# An antibody Fv against a RelE/ParE family toxin

The target is a RelE/ParE family toxin from a type II toxin-antitoxin system in Streptomycetaceae. Its binding site spans several strands, a charged loop, the edge of a helix and the C-terminal tail.

Target sequence: MSGRAYRVQFSNVARATVAALPADVRSRFDTGIKKLAADPYGAGSKPIKEPDYRQALVGGCITSYYVSTTVEIVSVTRVQGPP

Starting Fv: VH: QVQLPESGPRLVKPSETLSLTCSVSGESISRRRVGWTWIRQHPGKGLEWIGNIYYTGYTNYSPSLKTRLTISIDTSKNQFYLRLNSATAADTAVYYCARDVPLWVDDYYPGYAIDVWGQGTTVTVSS VL: DIVMTQSPLSLPVTPGEPASISCRSSQSPWQLDEIITLDWYLQKPGQSPQLLIYLDSNRFSGVPDRFSGSGSGTYFTLKISRVEAEDVGVYYCMQSSLSRDTFGQGTKVEIK

A model of the two together, with the target as the first chain:
Amino acid sequence: MSGRAYRVQFSNVARATVAALPADVRSRFDTGIKKLAADPYGAGSKPIKEPDYRQALVGGCITSYYVSTTVEIVSVTRVQGPP
Amino acid sequence: QVQLPESGPRLVKPSETLSLTCSVSGESISRRRVGWTWIRQHPGKGLEWIGNIYYTGYTNYSPSLKTRLTISIDTSKNQFYLRLNSATAADTAVYYCARDVPLWVDDYYPGYAIDVWGQGTTVTVSS
Amino acid sequence: DIVMTQSPLSLPVTPGEPASISCRSSQSPWQLDEIITLDWYLQKPGQSPQLLIYLDSNRFSGVPDRFSGSGSGTYFTLKISRVEAEDVGVYYCMQSSLSRDTFGQGTKVEIK
């Protein structure tokens, strides 16, 4: 267990998408993003384009994010909710 | 100014391995987040993405070529390479090396795009 | 496999008039379990391709504002508000995904 979960920040597009999620999806997303922040390279995460640009399902949403290991920041770049 | 000259044999016999080198100048090939990329263009046809490599050795390959394809990198020579085994006439094309980079829209939102292309080198596969 | 379909494949234009090119993905982001983004490239006669638009709608440095990109999901459009003679060539869309990139077939723009 790390005592230092990564800080999470959102692109303008990702923030808008998360704000528009249905309440049940949003609740699962909020729980999932905390788990992601604690282990950004963990199980279910896969690289896209480059090793630190990642994708995972977060509360059922396809979520792309960039990991800045030096400053321990997860930058969520895009979220795509379930149909 | 970044330049990506391609080099290698212009004539390859069928069943042999097509091998090309891209020599990166104007920057280090070890830059993070850069996908060093191969693209080809068949005579009179459009562009076909082949694959890329990152300085760590991580690769992405076109599914249609994956079984014959190896892309490798030598950071000490500032070069990356294309090998395509079991060449056929269908591999005749102009081959480009290219640089795939993040272009940031806001602080956190990269659009990846190919911003630098080599001049291209023609490879003919024929007996 | 992902297929990117461009329309039209050939586009004769009169200088000063608008032009529009579309690009459609064969698969949705959910079928791929991947997010799709789109770039546009121009290959002028006898030249290597050059980047015009990245991430659906953002003009690359030095690209004139008569070029605009739009779209999302599986359907994307490049527009030229007033075609100039220097705009002739073949236009390609390219989708980006986790493990692969895919070009469209190209649209040849030429002066009629």

Every structure and binding outcome here was predicted by a model, not measured. Residues are numbered sequentially along each chain, with no antibody numbering scheme. Binder residues are marked VH or VL, and unmarked ones belong to the target. Each mutant was built on, and compared with, the best design so far, called the incumbent.

## The charged loop and its surroundings

Put simply, VH Y54N was predicted to leave the Fv sticking just as before. VH Tyr54, in CDR-H2, had rested against Lys49 and Glu50 and hydrogen-bonded to the Lys49 backbone. The smaller asparagine only grazed Lys49 and Pro51, although new contacts elsewhere may have compensated.

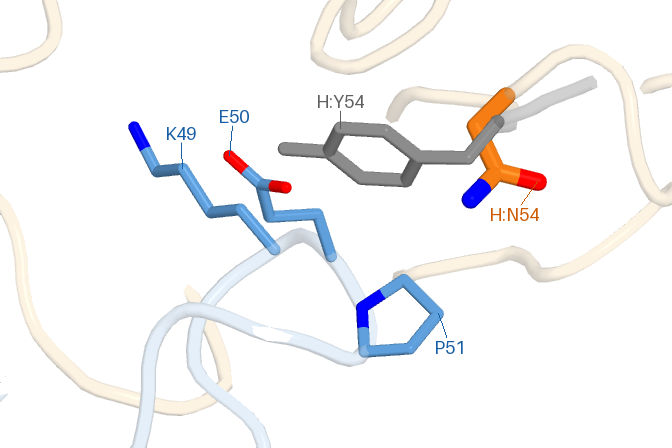
VH Y54N beside Lys49, Glu50 and Pro51, with the old side chain in gray, the new one in orange and target residues in blue. Only one of the repeated predictions is pictured each time, with dashes for its possible hydrogen bonds; the description keeps to bonds found in a majority of the models.

VH Y108A/Y109T/Y112D came out unfavorable in the prediction. In CDR-H3, VH Tyr108 had covered Gln9, Phe10, Ser11 and Ser75, VH Tyr109 had reached from Ser11 to Arg78, and VH Tyr112 had met Lys49, Glu50 and Tyr53. The mutant could not be placed reliably. Losing so much aromatic surface probably hurt, but no single mutation could be blamed.

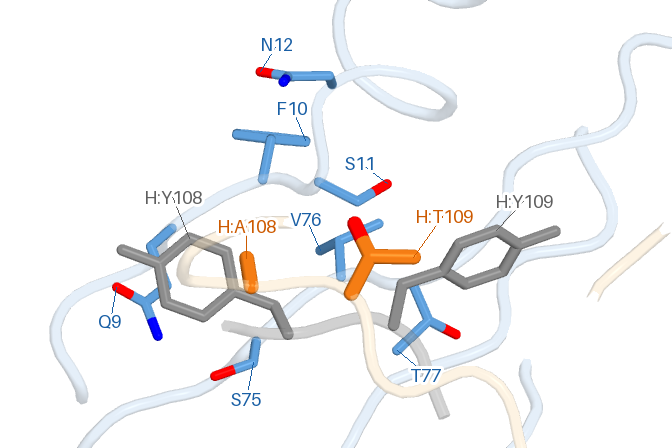
VH Y108A and Y109T near Gln9 through Asn12 and Ser75 through Thr77.

With VH D100Y and VL D33L/L98I, modelled association was on par with the incumbent. VH Tyr100 traded a salt bridge to Lys49 for side-chain packing. VL Leu33 kept the backbone hydrogen bond to Gln55, while VL Ile98 still touched Lys46 and Ile48 and added Gln55. The salt bridge seemed dispensable, at least in this combination.

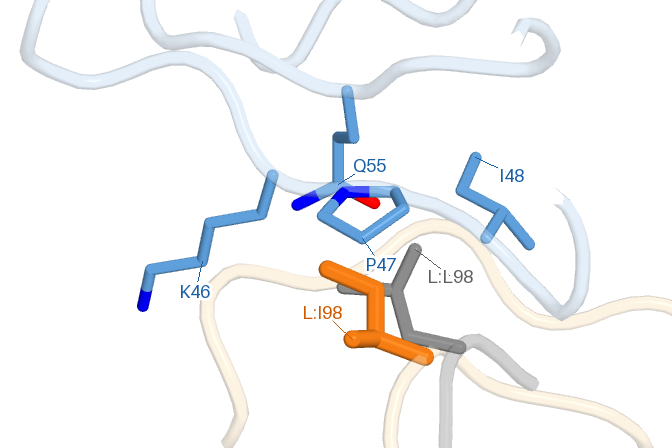
VL L98I with Lys46, Pro47, Ile48 and Gln55.

VH N60D with VL D56R/S96P was predicted to make the Fv hold less tightly. VH Asn60 and VL Ser96 had only brushed Lys49, as VL Asp56 had Arg78, and the mutant's placement was uncertain. An arginine near Arg78 could be repelled, and proline could distort CDR-L3, but neither idea was tested alone.

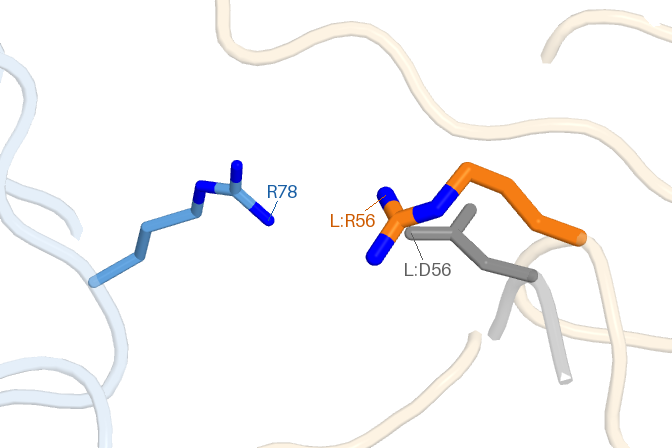
VL D56R beside Arg78.

## Across the face of the strands

VH Y109G had no clear effect on predicted binding. VH Tyr109 had lain against Ser11, Val13, Thr77 and Arg78, hydrogen-bonding to the last. Glycine retained only a faint contact with Thr77, and VH Arg33 lost its hydrogen bond to Tyr66. The contacts did not explain why this cost so little.

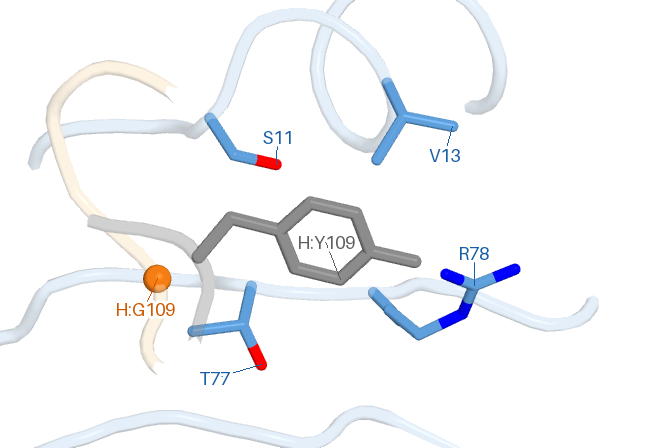
VH Y109G with Ser11, Val13, Thr77 and Arg78.

For the Fv carrying VH Y109W, computed association again matched the incumbent. Despite its size, tryptophan kept only Thr77 among the tyrosine's partners, so a larger ring brought no broader coverage.

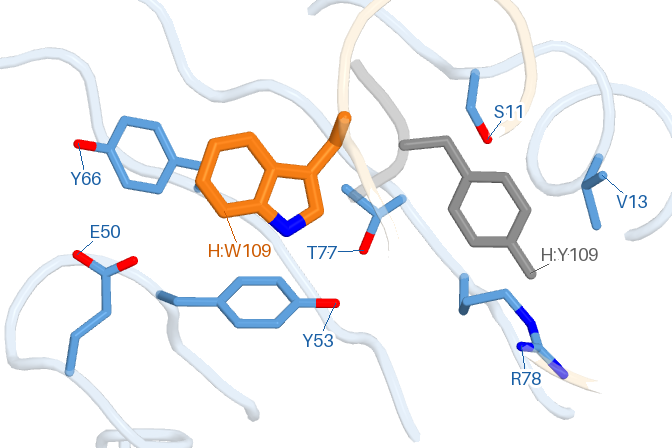
VH Y109W amid Ser11, Val13, Glu50, Tyr53, Tyr66, Thr77 and Arg78.

VH R33Y loosened the predicted grip on the toxin. VH Arg33, in CDR-H1, had lain along Glu50 and Tyr66, forming a salt bridge with the first and a hydrogen bond with the second. The mutant had no dependable binding geometry. Tyrosine cannot supply a positive charge, which probably mattered opposite the glutamate.

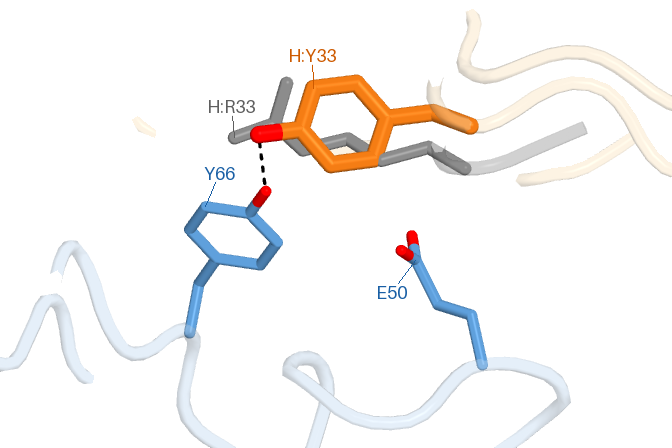
VH R33Y facing Glu50 and Tyr66.

VL I35Q was neutral in the model. VL Ile35, in CDR-L1, had nestled against Ile62, Ser64 and Arg78. Glutamine kept Arg78 and hydrogen-bonded to it, while VL Trp30 lost touch with Ile62 and its packing against Gly81. The polar gain may have offset the lost packing.

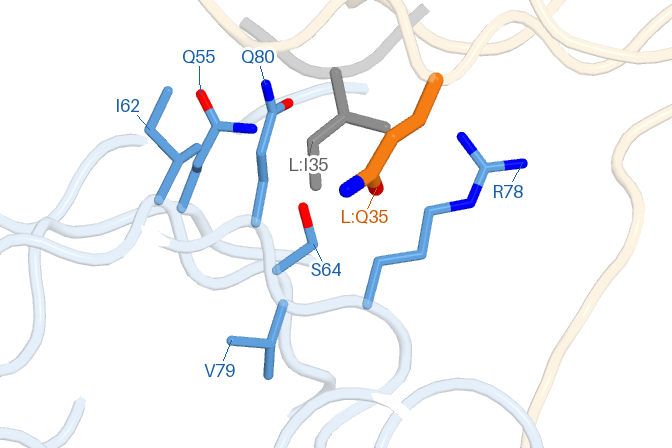
VL I35Q among Gln55, Ile62, Ser64, Arg78, Val79 and Gln80.

With VH Y109M, predicted association stayed level with the incumbent. Methionine preserved contact with Ser11, Thr77 and Arg78 but gave up Val13 and the hydrogen bond. Since glycine, tryptophan and methionine all fared like tyrosine, this side chain apparently contributed little.

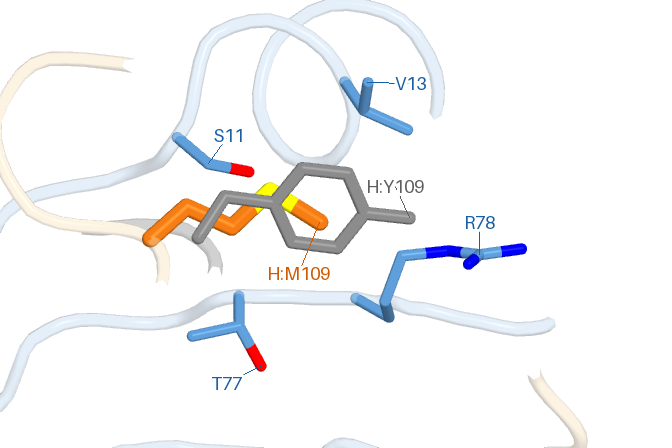
VH Y109M with Ser11, Val13, Thr77 and Arg78.

VH P110F made the Fv stick far more tightly in the prediction, and became the incumbent. VH Pro110 had touched Tyr53 and Thr77, and phenylalanine kept both while extending to Tyr66. Elsewhere, VH Asp106 engaged Asn12, and VH Tyr54 lost its hydrogen bond to Lys49. A large nonpolar ring likely filled the space by the target's tyrosines better, although removing proline may also have relaxed the loop.

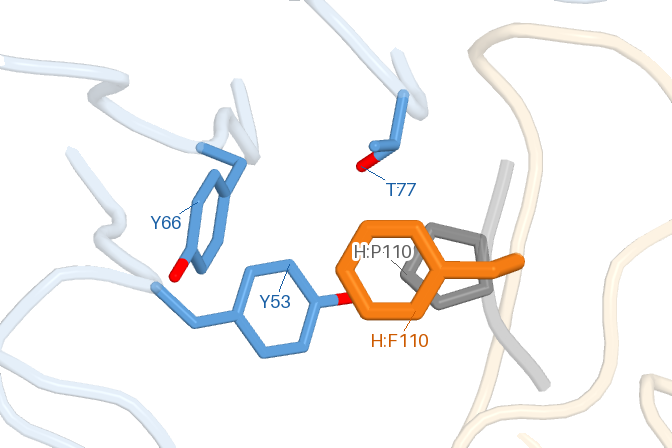
VH P110F against Tyr53, Tyr66 and Thr77.

VL I35Q, repeated on this new background, was predicted to be unfavorable. Glutamine preserved the isoleucine's contacts with Gln55, Ile62 and Arg78 and added hydrogen bonds to Ser64 and the backbones of Ile62 and Arg78. Meanwhile, VH Asp106 lost a hydrogen bond to the Asn12 backbone. Burying an amide has a desolvation cost, which may explain why the extra hydrogen bonds paid off on neither background.

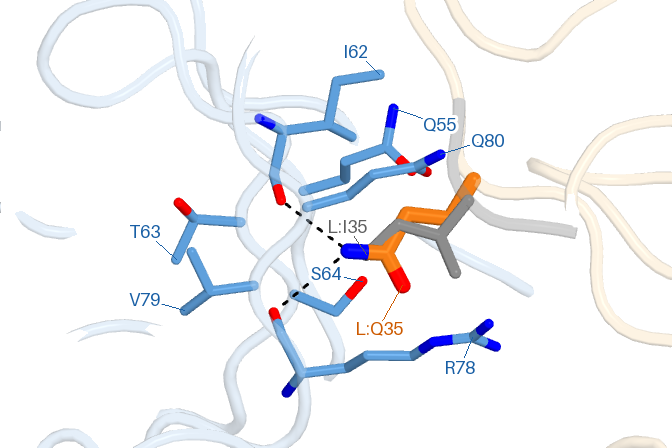
VL I35Q with Gln55, Ile62 through Ser64, and Arg78 through Gln80.

For the Fv carrying VH F110K, modelled association was strongly disfavored relative to the incumbent. Lysine still touched Tyr53 and Tyr66, and gained a salt bridge to Glu50 and a backbone hydrogen bond to Tyr53. It lost Thr77, however, and VH Tyr58 and VH Tyr108 slipped off Pro51 and Ser75, respectively. A flexible, charged chain seemed a poor substitute for a ring on this patch.

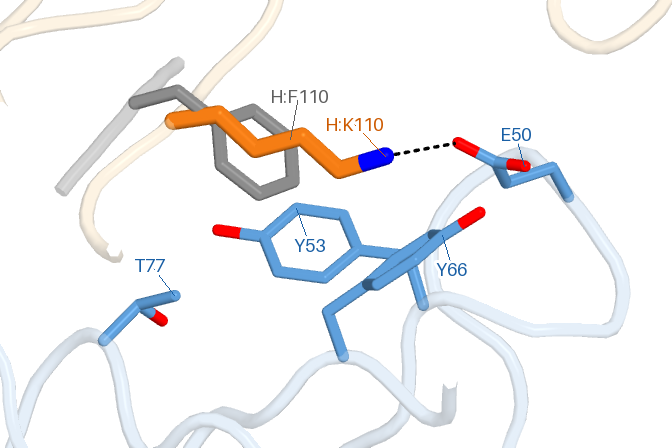
VH F110K with Glu50, Tyr53, Tyr66 and Thr77.

## Around the rim

VL E34G was predicted to tighten binding, and joined VH P110F in the incumbent. Both glutamate and glycine merely skimmed Gln55 and Ile62, but their neighbors shifted. VL Trp30 reached Leu57 and VL Asp33 formed a salt bridge with Lys46, while VL Ile35 lost its backbone hydrogen bond to Gln55 and VL Leu98 left Lys46. Glycine's flexibility may have let CDR-L1 settle more comfortably.

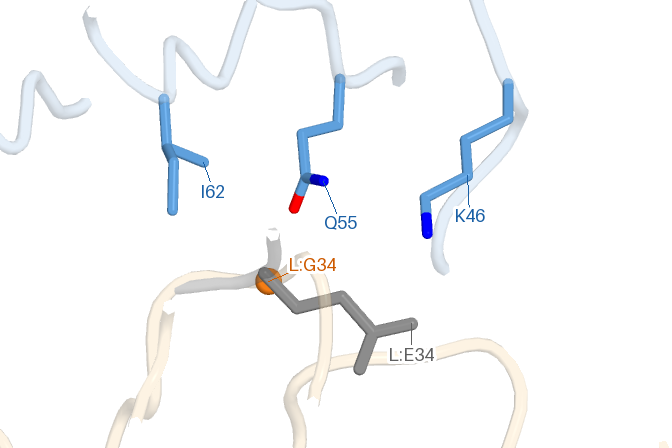
VL E34G near Lys46, Gln55 and Ile62.

VH Y108F made no real difference to computed binding. Phenylalanine covered Gln9, Phe10, Ser11 and Ser75 just as tyrosine had. The starting design's hydrogen bond to Gln9 was already absent from the incumbent, so the hydroxyl apparently had little to do.

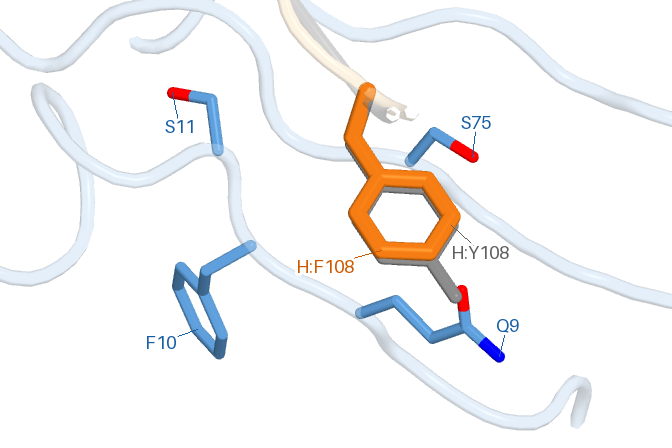
VH Y108F over Gln9, Phe10, Ser11 and Ser75.

With VH Y54W/D107R and VL D33G, predicted association was favored over the incumbent, and all three mutations were kept. VH Trp54 maintained the packing against Lys49 and Glu50 and restored the hydrogen bond to the Lys49 backbone. Nearby, VH Tyr55 gained a hydrogen bond to Glu50, while VH Arg33 lost its packing there. Neither residue at VH 107 touched the target consistently. VL Gly33 gave up the bonds to Lys46 but kept its backbone link to Gln55. The gain could not be assigned to any one mutation.

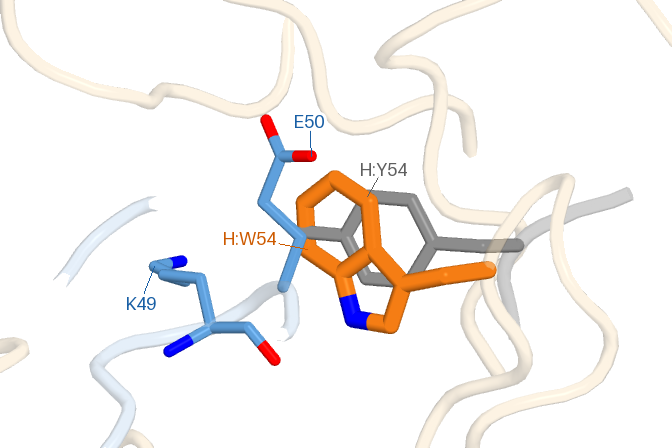
VH Y54W beside Lys49 and Glu50.

## The whole interface

The best design carried VH Y54W/D107R/P110F and VL D33G/E34G. It was predicted to bind far better than the starting Fv, with a confidently modelled interface.

Final Fv: VH: QVQLPESGPRLVKPSETLSLTCSVSGESISRRRVGWTWIRQHPGKGLEWIGNIWYTGYTNYSPSLKTRLTISIDTSKNQFYLRLNSATAADTAVYYCARDVPLWVDRYYFGYAIDVWGQGTTVTVSS VL: DIVMTQSPLSLPVTPGEPASISCRSSQSPWQLGGIITLDWYLQKPGQSPQLLIYLDSNRFSGVPDRFSGSGSGTYFTLKISRVEAEDVGVYYCMQSSLSRDTFGQGTKVEIK

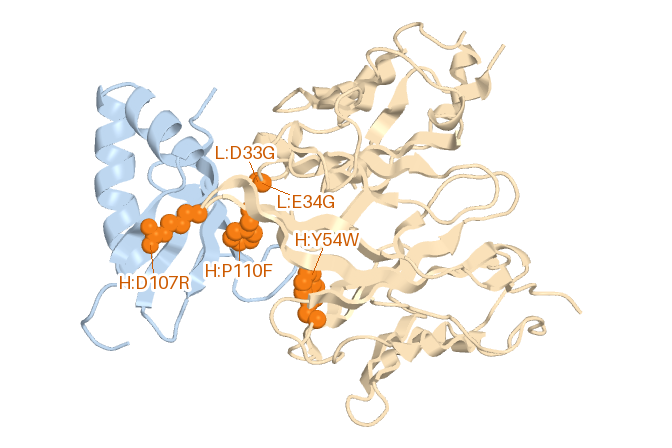
The final complex, with the target in pale blue, the binder in pale orange and side chains that differ from the start as orange spheres.

Above all, the predictions favored an aromatic ring at VH 110, lying against Tyr53, Tyr66 and Thr77. At the charged loop, they favored keeping VH Arg33 opposite Glu50. Lys49 was met by VH Trp54, VH Tyr112, VH Asp100 and VL Asp101, although VH 54 and VH 100 tolerated alternatives. Either tyrosine or phenylalanine served at VH 108, while VH 109 accepted every single substitution tried.

On the light chain, the predictions favored glycine at VL 34 and nonpolar isoleucine at VL 35, beside Ile62 and Arg78. VL Asp56 paired with Arg78 in the final model, and VL Trp30 covered the C-terminal tail but was never varied.

The changes to avoid, by these predictions, were lysine at VH 110, tyrosine at VH 33, removing the tyrosines at VH 108, 109 and 112 together, and combining VH N60D with VL D56R/S96P. Glutamine at VL 35 was neutral at best, a reminder that extra polar contacts did not by themselves improve predicted binding.